# A nanobody against a Novosphingobium HTH cro/C1-type domain-containing protein

The binder covers a patch of helices and connecting loops on its target, an HTH cro/C1-type domain-containing protein from Novosphingobium. This surface mixes nonpolar side chains with exposed backbone and a few charged groups. All structures and binding effects described here come from calculation, and none has been measured.

Target sequence: METAPTRYEALQQVAARFPSQQAMADAFGVSQPTIWRWLNQAKQIPPTFALLAESLTGISRHHLRPDIYPPEIPAAPARFCGVDHTGPLVAFNRGAALRDGASV

Starting nanobody (VHH): DVQLQESGGGLVQAGGSLRLSCAASGSSISDMISGWWRQAPGKEREFVARIFSGGDTNLADSVKGRFTISIDSAENTLALQMNRLKPEDTAVYYCFAYRNRLYWGQGTQVTVSS

Folding the sequences together gives this model.
Amino acid sequence: METAPTRYEALQQVAARFPSQQAMADAFGVSQPTIWRWLNQAKQIPPTFALLAESLTGISRHHLRPDIYPPEIPAAPARFCGVDHTGPLVAFNRGAALRDGASV
Amino acid sequence: DVQLQESGGGLVQAGGSLRLSCAASGSSISDMISGWWRQAPGKEREFVARIFSGGDTNLADSVKGRFTISIDSAENTLALQMNRLKPEDTAVYYCFAYRNRLYWGQGTQVTVSS
Repeated sequence: METAPTRYEALQQVAARFPSQQAMADAFGVSQPTIWRWLNQAKQIPPTFALLAESLTGISRHHLRPDIYPPEIPAAPARFCGVDHTGPLVAFNRGAALRDGASV
Repeated sequence: DVQLQESGGGLVQAGGSLRLSCAASGSSISDMISGWWRQAPGKEREFVARIFSGGDTNLADSVKGRFTISIDSAENTLALQMNRLKPEDTAVYYCFAYRNRLYWGQGTQVTVSS
């Protein structure tokens, strides 16, 4: 059983999946100083990159930006439909959004 | 415009092996970040493996030591070698490739029977 990483720990995990900050910058289409600022100043990934980071690395958007993508609530959603906020529409087969890329 | 087509899925007994292929057209897959995600019915999608354009790989802990990801530049294909398959590996496997945009294949079914 693992505790959830902080936003900073999640960003560090994303960065560890790349061979260098320059390689990460190239992948995200930003400058290497921008990656440095994420890691050393902001200590979190910008929201616009969270979905891409998840897709490329498997590091969950819910760990990277829980303020934007709240952790899923496992309670019985049918009984409490109005309180089931699982974040953006992201599902391979359930929302058909993955193939579009628009929801992810 | 990149198109991805998976193949190699099927039914296999536990302990067996399968090799998935993802054929890319429209760009060289060796210049992209590419990999695999999977989704079992009723479950959330799960990262499986990624290979970086420079050759570095990353695999999910659940498949490390059993799965290998590789690129065949001559055939412009991404491959996932799956060994010692378990019933929990049953899923639809989707390849992805990224360079400025994220592209997905349509998926290939892998079913592992006990």

Numbering is sequential along each chain and follows no antibody scheme. At the start, the binder's framework residues Trp37 and Phe47 cover target Glu54, Ser55, Thr57 and Gly58, while binder Arg45 forms a salt bridge with Glu54. CDR2 lies against target Arg17, Phe18 and Pro19, and CDR3 meets target Ala27, Leu52 and Leu56.

Each mutant is made from the template, meaning the best design so far, and compared with it. Mutations carry forward only when a mutant becomes the template.

## The CDR2 and CDR3 contacts

F96L shrinks the binder's Phe96, a CDR3 residue resting on target Leu56. The mutant is predicted to bind far worse. It has no reliable pose to inspect, but leucine may be unable to fill the space that the flat ring occupies.

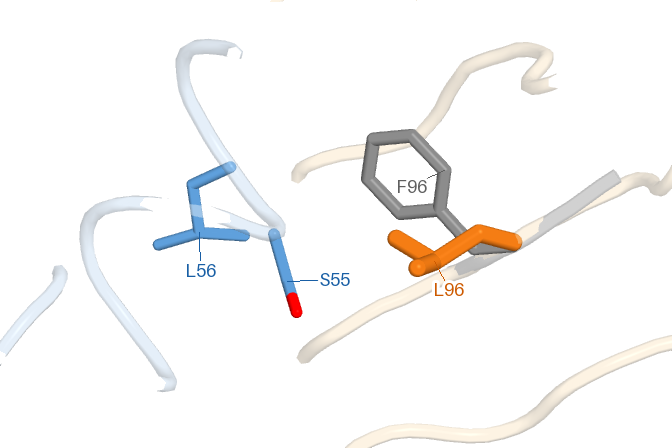
F96L overlaid on the template's pose, with the old side chain gray, the new one orange, and target Ser55 and Leu56 blue. Dashes in these pictures mark polar contacts in a single prediction; some don't hold up in repeat predictions, and the text doesn't count them.

N58D puts a negative charge on CDR2 in place of Asn58, which lies against target Arg17 and hydrogen-bonds to it. The calculation strongly disfavors it and finds no dependable pose. A salt bridge might seem likely here, but the cost of stripping water from a carboxylate may outweigh any attraction.

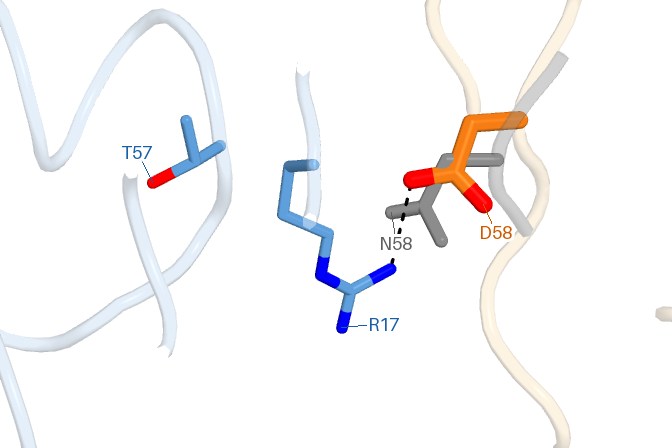
N58D beside target Arg17 and Thr57.

F52L+L102T alters two loops: binder Phe52 contacts target Phe18, Pro19 and Ala23, while binder Leu102 grazes target Ser55. The pair outperforms the template in silico and replaces it. In a shifted pose, binder Leu52 keeps Phe18 and Pro19, and Thr102 brushes target Phe92. Binder Phe47 now reaches target Leu56, and binder Asp56 reaches Pro19, whereas binder Tyr98 loses target Ala27 and Leu56, including a hydrogen bond to the Ala27 backbone. Smaller side chains may let the binder settle differently, though neither mutation can be credited alone.

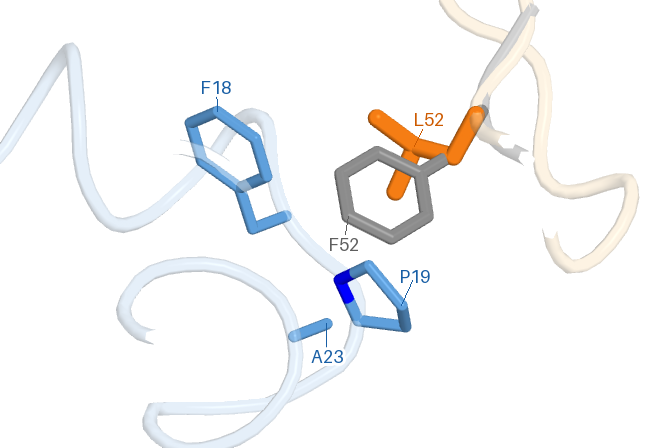
F52L near target Phe18, Pro19 and Ala23, with the old binder overlaid on the new pose.

D56Y places a large aromatic residue where binder Asp56 touches target Pro19. Predicted binding is much worse, and no trustworthy pose emerges. The ring may be too bulky to sit against this target loop.

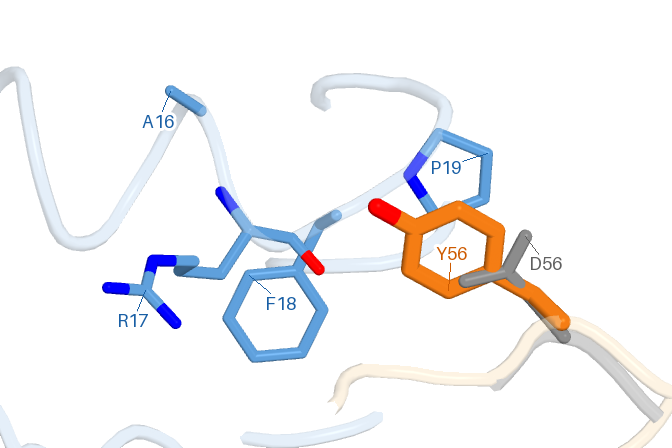
D56Y overlaid on the template's pose, near target Ala16, Arg17, Phe18 and Pro19.

## CDR3 and the helix bearing target Leu52

Y98H gives a smaller ring to binder position 98, where tyrosine leans on target Leu52. The calculation favors this mutant, which becomes the template. The pose shifts and His98 touches the same leucine, so the contacts alone do not explain the gain.

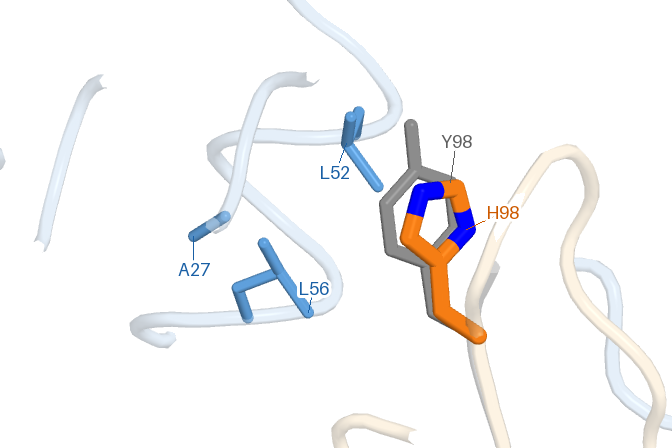
Y98H near target Ala27, Leu52 and Leu56, with the old binder overlaid on the new pose.

N100R adds length and positive charge at binder Asn100, which has no lasting contact with the target. Predicted binding is about the same, and the template stays. Arginine finds no steady partner either, which may explain the indifference. As the pose shifts, binder Phe47 leaves target Leu56, and binder Asn58 stops packing against target Arg17.

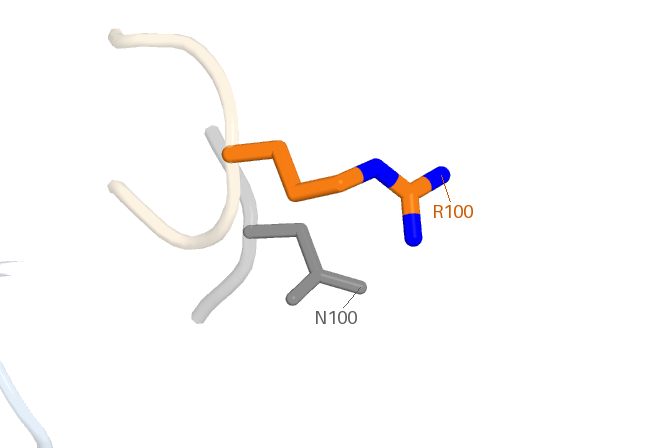
N100R, with no target residue close enough to draw.

F96Q+R101H replaces the binder's ring on target Leu56 with a polar amide and also changes binder Arg101, which has no steady partner. This mutant underperforms badly in silico and cannot be placed with confidence. Given F96L, the loss of Phe96 is the likelier cause, but the two mutations are not separated.

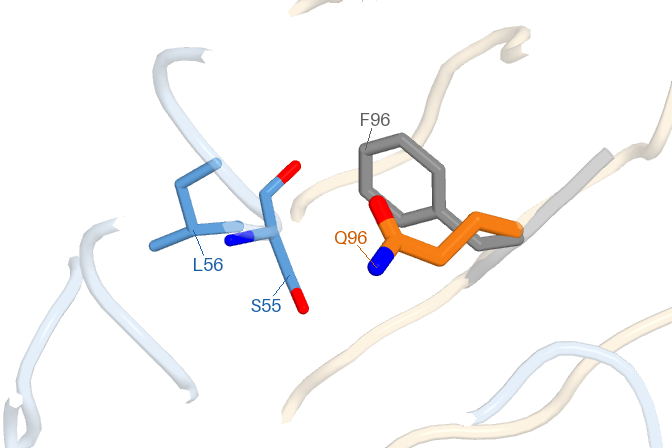
F96Q overlaid on the template's pose, near target Ser55 and Leu56.

T102Y enlarges binder Thr102, which in the current template just grazes target Leu52. The result is far worse predicted binding, without a reliable pose. A position this close to the target helix may lack room for tyrosine.

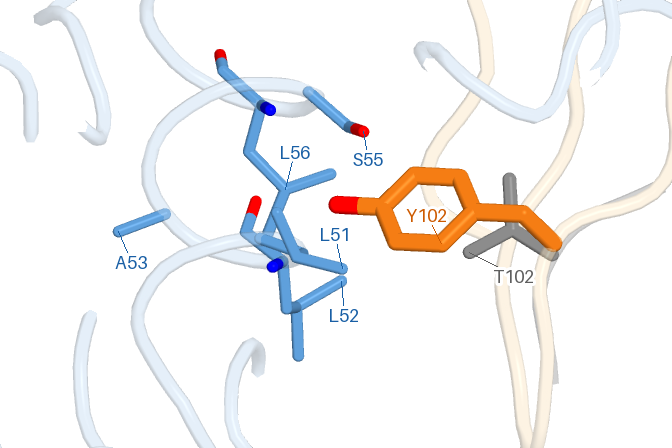
T102Y overlaid on the template's pose, near target Leu51, Leu52, Ala53, Ser55 and Leu56.

## CDR2 along target Arg17 to Pro19

L52Y+T102L puts a ring where binder Leu52 meets target Phe18 and Pro19, and restores leucine where binder Thr102 skims target Leu52. The combination is heavily disfavored by the calculation. No dependable pose is found; enlarging both side chains may undo the fit that F52L+L102T allows.

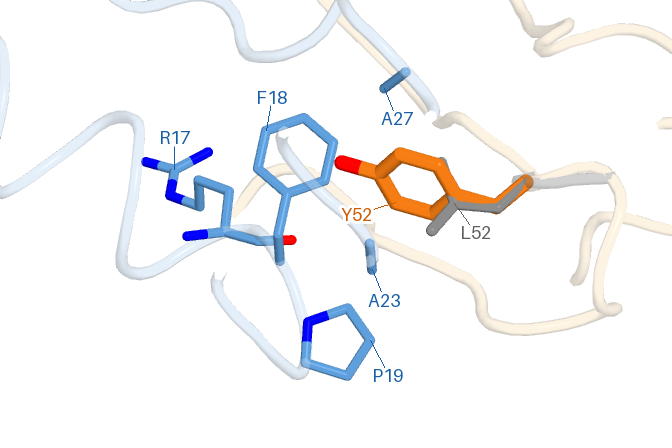
L52Y overlaid on the template's pose, near target Arg17, Phe18, Pro19, Ala23 and Ala27.

N58L swaps binder Asn58, with its packing and hydrogen bond to target Arg17, for a nonpolar residue of similar size. This mutant is predicted to bind better and becomes the template. Leu58 still lies against Arg17, and in the shifted pose binder Arg50 regains a hydrogen bond to the backbone of target Leu56 that the starting design also has. Together with N58D, this suggests that position 58 benefits more from covering the arginine's hydrocarbon stem than from pairing with its charged tip.

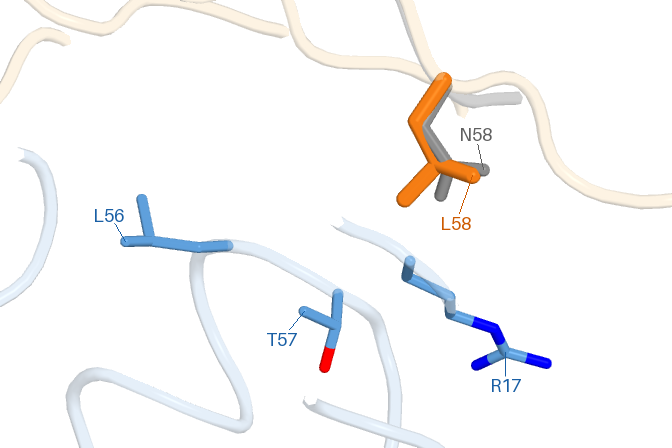
N58L beside target Arg17, Leu56 and Thr57.

L52I moves the branch point of the binder side chain that rests on target Phe18 and Pro19. It underperforms in silico. Ile52 keeps both partners, but the pose shifts: binder Leu58 picks up target Thr57 and binder Phe47 loses target Leu56. Branching next to the backbone may seat the binder less well.

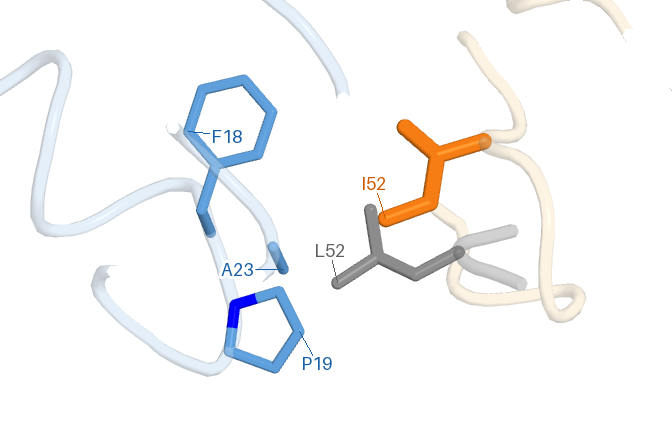
L52I beside target Phe18, Pro19 and Ala23.

## The CDR loops around target Ala27, Leu56 and Phe18

H98Y returns tyrosine to the position where binder His98 touches target Leu52. The calculation disfavors the reversal. Tyr98 retains that contact, and binder Leu58 gains target Thr57 as the pose moves. Histidine is thus preferred in two backgrounds, although the contacts do not reveal why.

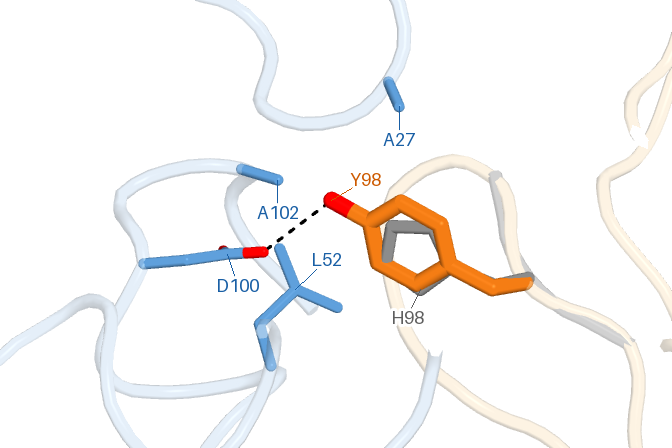
H98Y near target Ala27, Leu52, Asp100 and Ala102, with the old binder overlaid on the new pose.

H98D exchanges the same ring on target Leu52 for a short acidic side chain. The mutant is predicted to bind much worse and has no reliable pose. Smaller is evidently not enough, and a carboxylate is probably a poor neighbor for leucine.

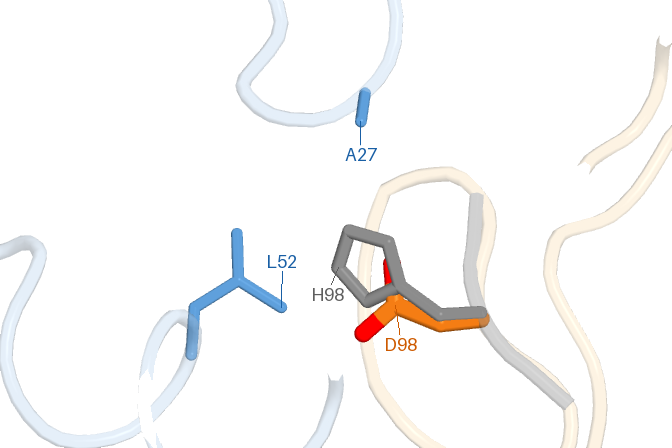
H98D overlaid on the template's pose, near target Ala27 and Leu52.

R50Y+L52N changes binder Arg50, which hydrogen-bonds to the backbone of target Arg17 and Leu56, and binder Leu52, which covers target Phe18 and Pro19. In silico the pair underperforms by a wide margin, leaving the pose uncertain. Tyrosine is unlikely to bridge both backbone sites, and asparagine offers little nonpolar surface, so either or both could be responsible.

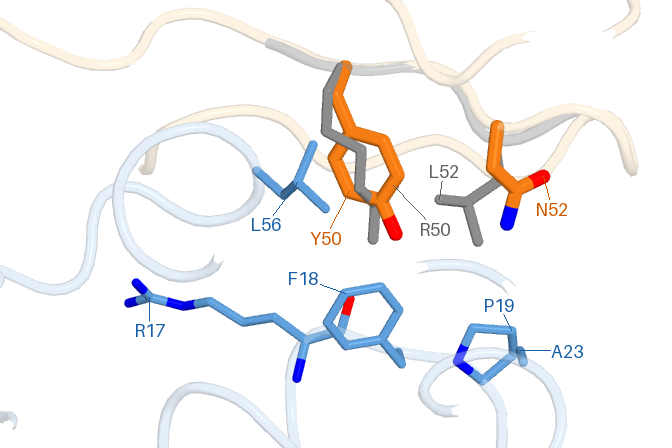
R50Y+L52N overlaid on the template's pose, near target Arg17, Phe18, Pro19, Ala23 and Leu56.

I33T puts a smaller, more polar residue at binder Ile33, a CDR1 position touching target Ala27 and Leu56. The calculation sees little difference, so the template keeps isoleucine. The pose shifts and Thr33 holds only Leu56, suggesting that the Ala27 contact is dispensable.

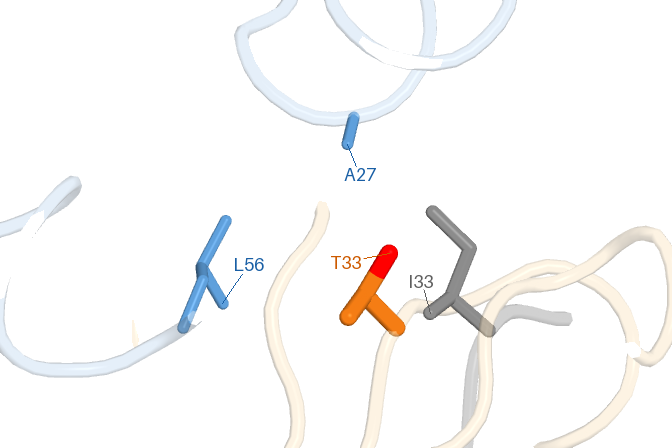
I33T beside target Ala27 and Leu56.

I33Y+L58Q enlarges the binder side chain on target Ala27 and Leu56 and makes the one on target Arg17 polar. Predicted binding falls sharply, with no convincing pose. Crowding at position 33 and lost nonpolar packing at position 58 are both plausible, and this mutant cannot distinguish them.

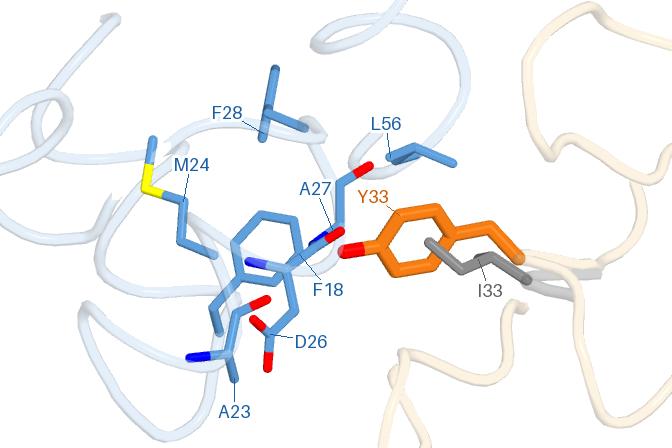
I33Y overlaid on the template's pose, among target residues including Phe18, Ala23, Ala27 and Leu56.

L52Y, this time alone, replaces the binder leucine on target Phe18 and Pro19. It is strongly disfavored by the calculation. Tyr52 keeps only Phe18, and in the shifted pose target Leu56 loses its packing with binder Phe47 and Phe96 and its hydrogen bond from Arg50. New contacts do not compensate: binder Leu58 reaches target Thr57, binder Tyr94 meets target Phe92, and binder His98 hydrogen-bonds to the backbone of target Ala27. The larger ring appears to lever the binder away from Leu56, and could by itself account for the L52Y+T102L result.

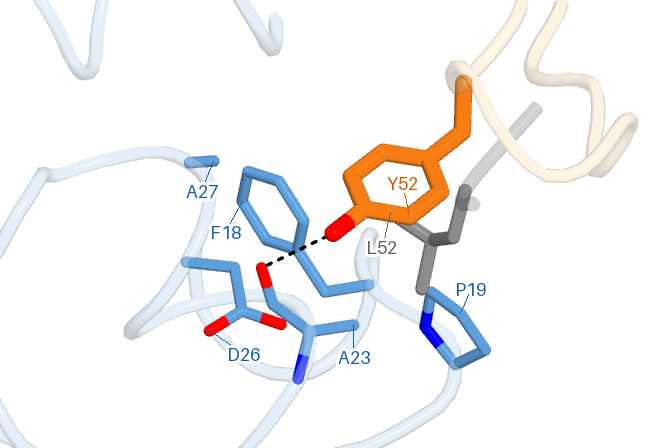
L52Y beside target Phe18, Pro19, Ala23, Asp26 and Ala27.

## The whole interface

The best design overall carries F52L+N58L+Y98H+L102T. It is predicted to bind far better than the starting nanobody, and its interface is modelled with confidence.

Final sequence: DVQLQESGGGLVQAGGSLRLSCAASGSSISDMISGWWRQAPGKEREFVARILSGGDTLLADSVKGRFTISIDSAENTLALQMNRLKPEDTAVYYCFAHRNRTYWGQGTQVTVSS

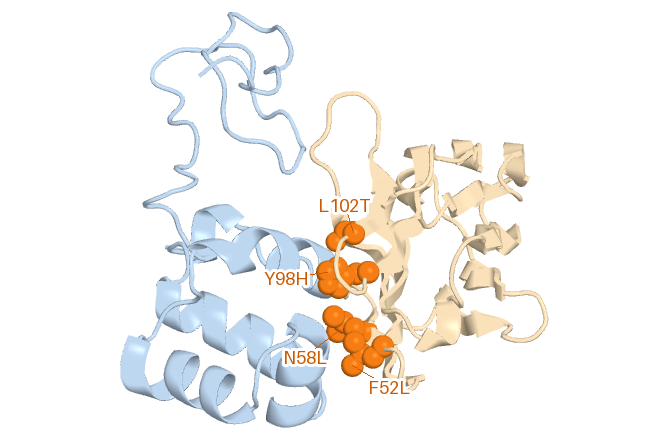
The final complex, with the target pale blue, the binder pale orange and the side chains that differ from the start as orange spheres.

The predictions favor a binder that surrounds target Leu56 with Ile33, Phe47 and an aromatic Phe96, while Arg50 bridges the backbone of target Arg17 and Leu56. Binder Trp37 and Arg45 hold the region around target Glu54, although they, like Phe47, are never varied. In CDR2, the calculation prefers leucine at position 52 against target Phe18 and Pro19, and leucine at 58 along target Arg17. In CDR3 it prefers histidine at 98 against target Leu52, while threonine at 102 is favored as part of a pair with F52L.

Binder position 33 tolerates threonine, and position 100 tolerates arginine. The changes to avoid, on these predictions, are tyrosine at binder positions 52, 56, 98 or 102, isoleucine at 52, aspartate at 58 or 98, and removal of the ring at 96.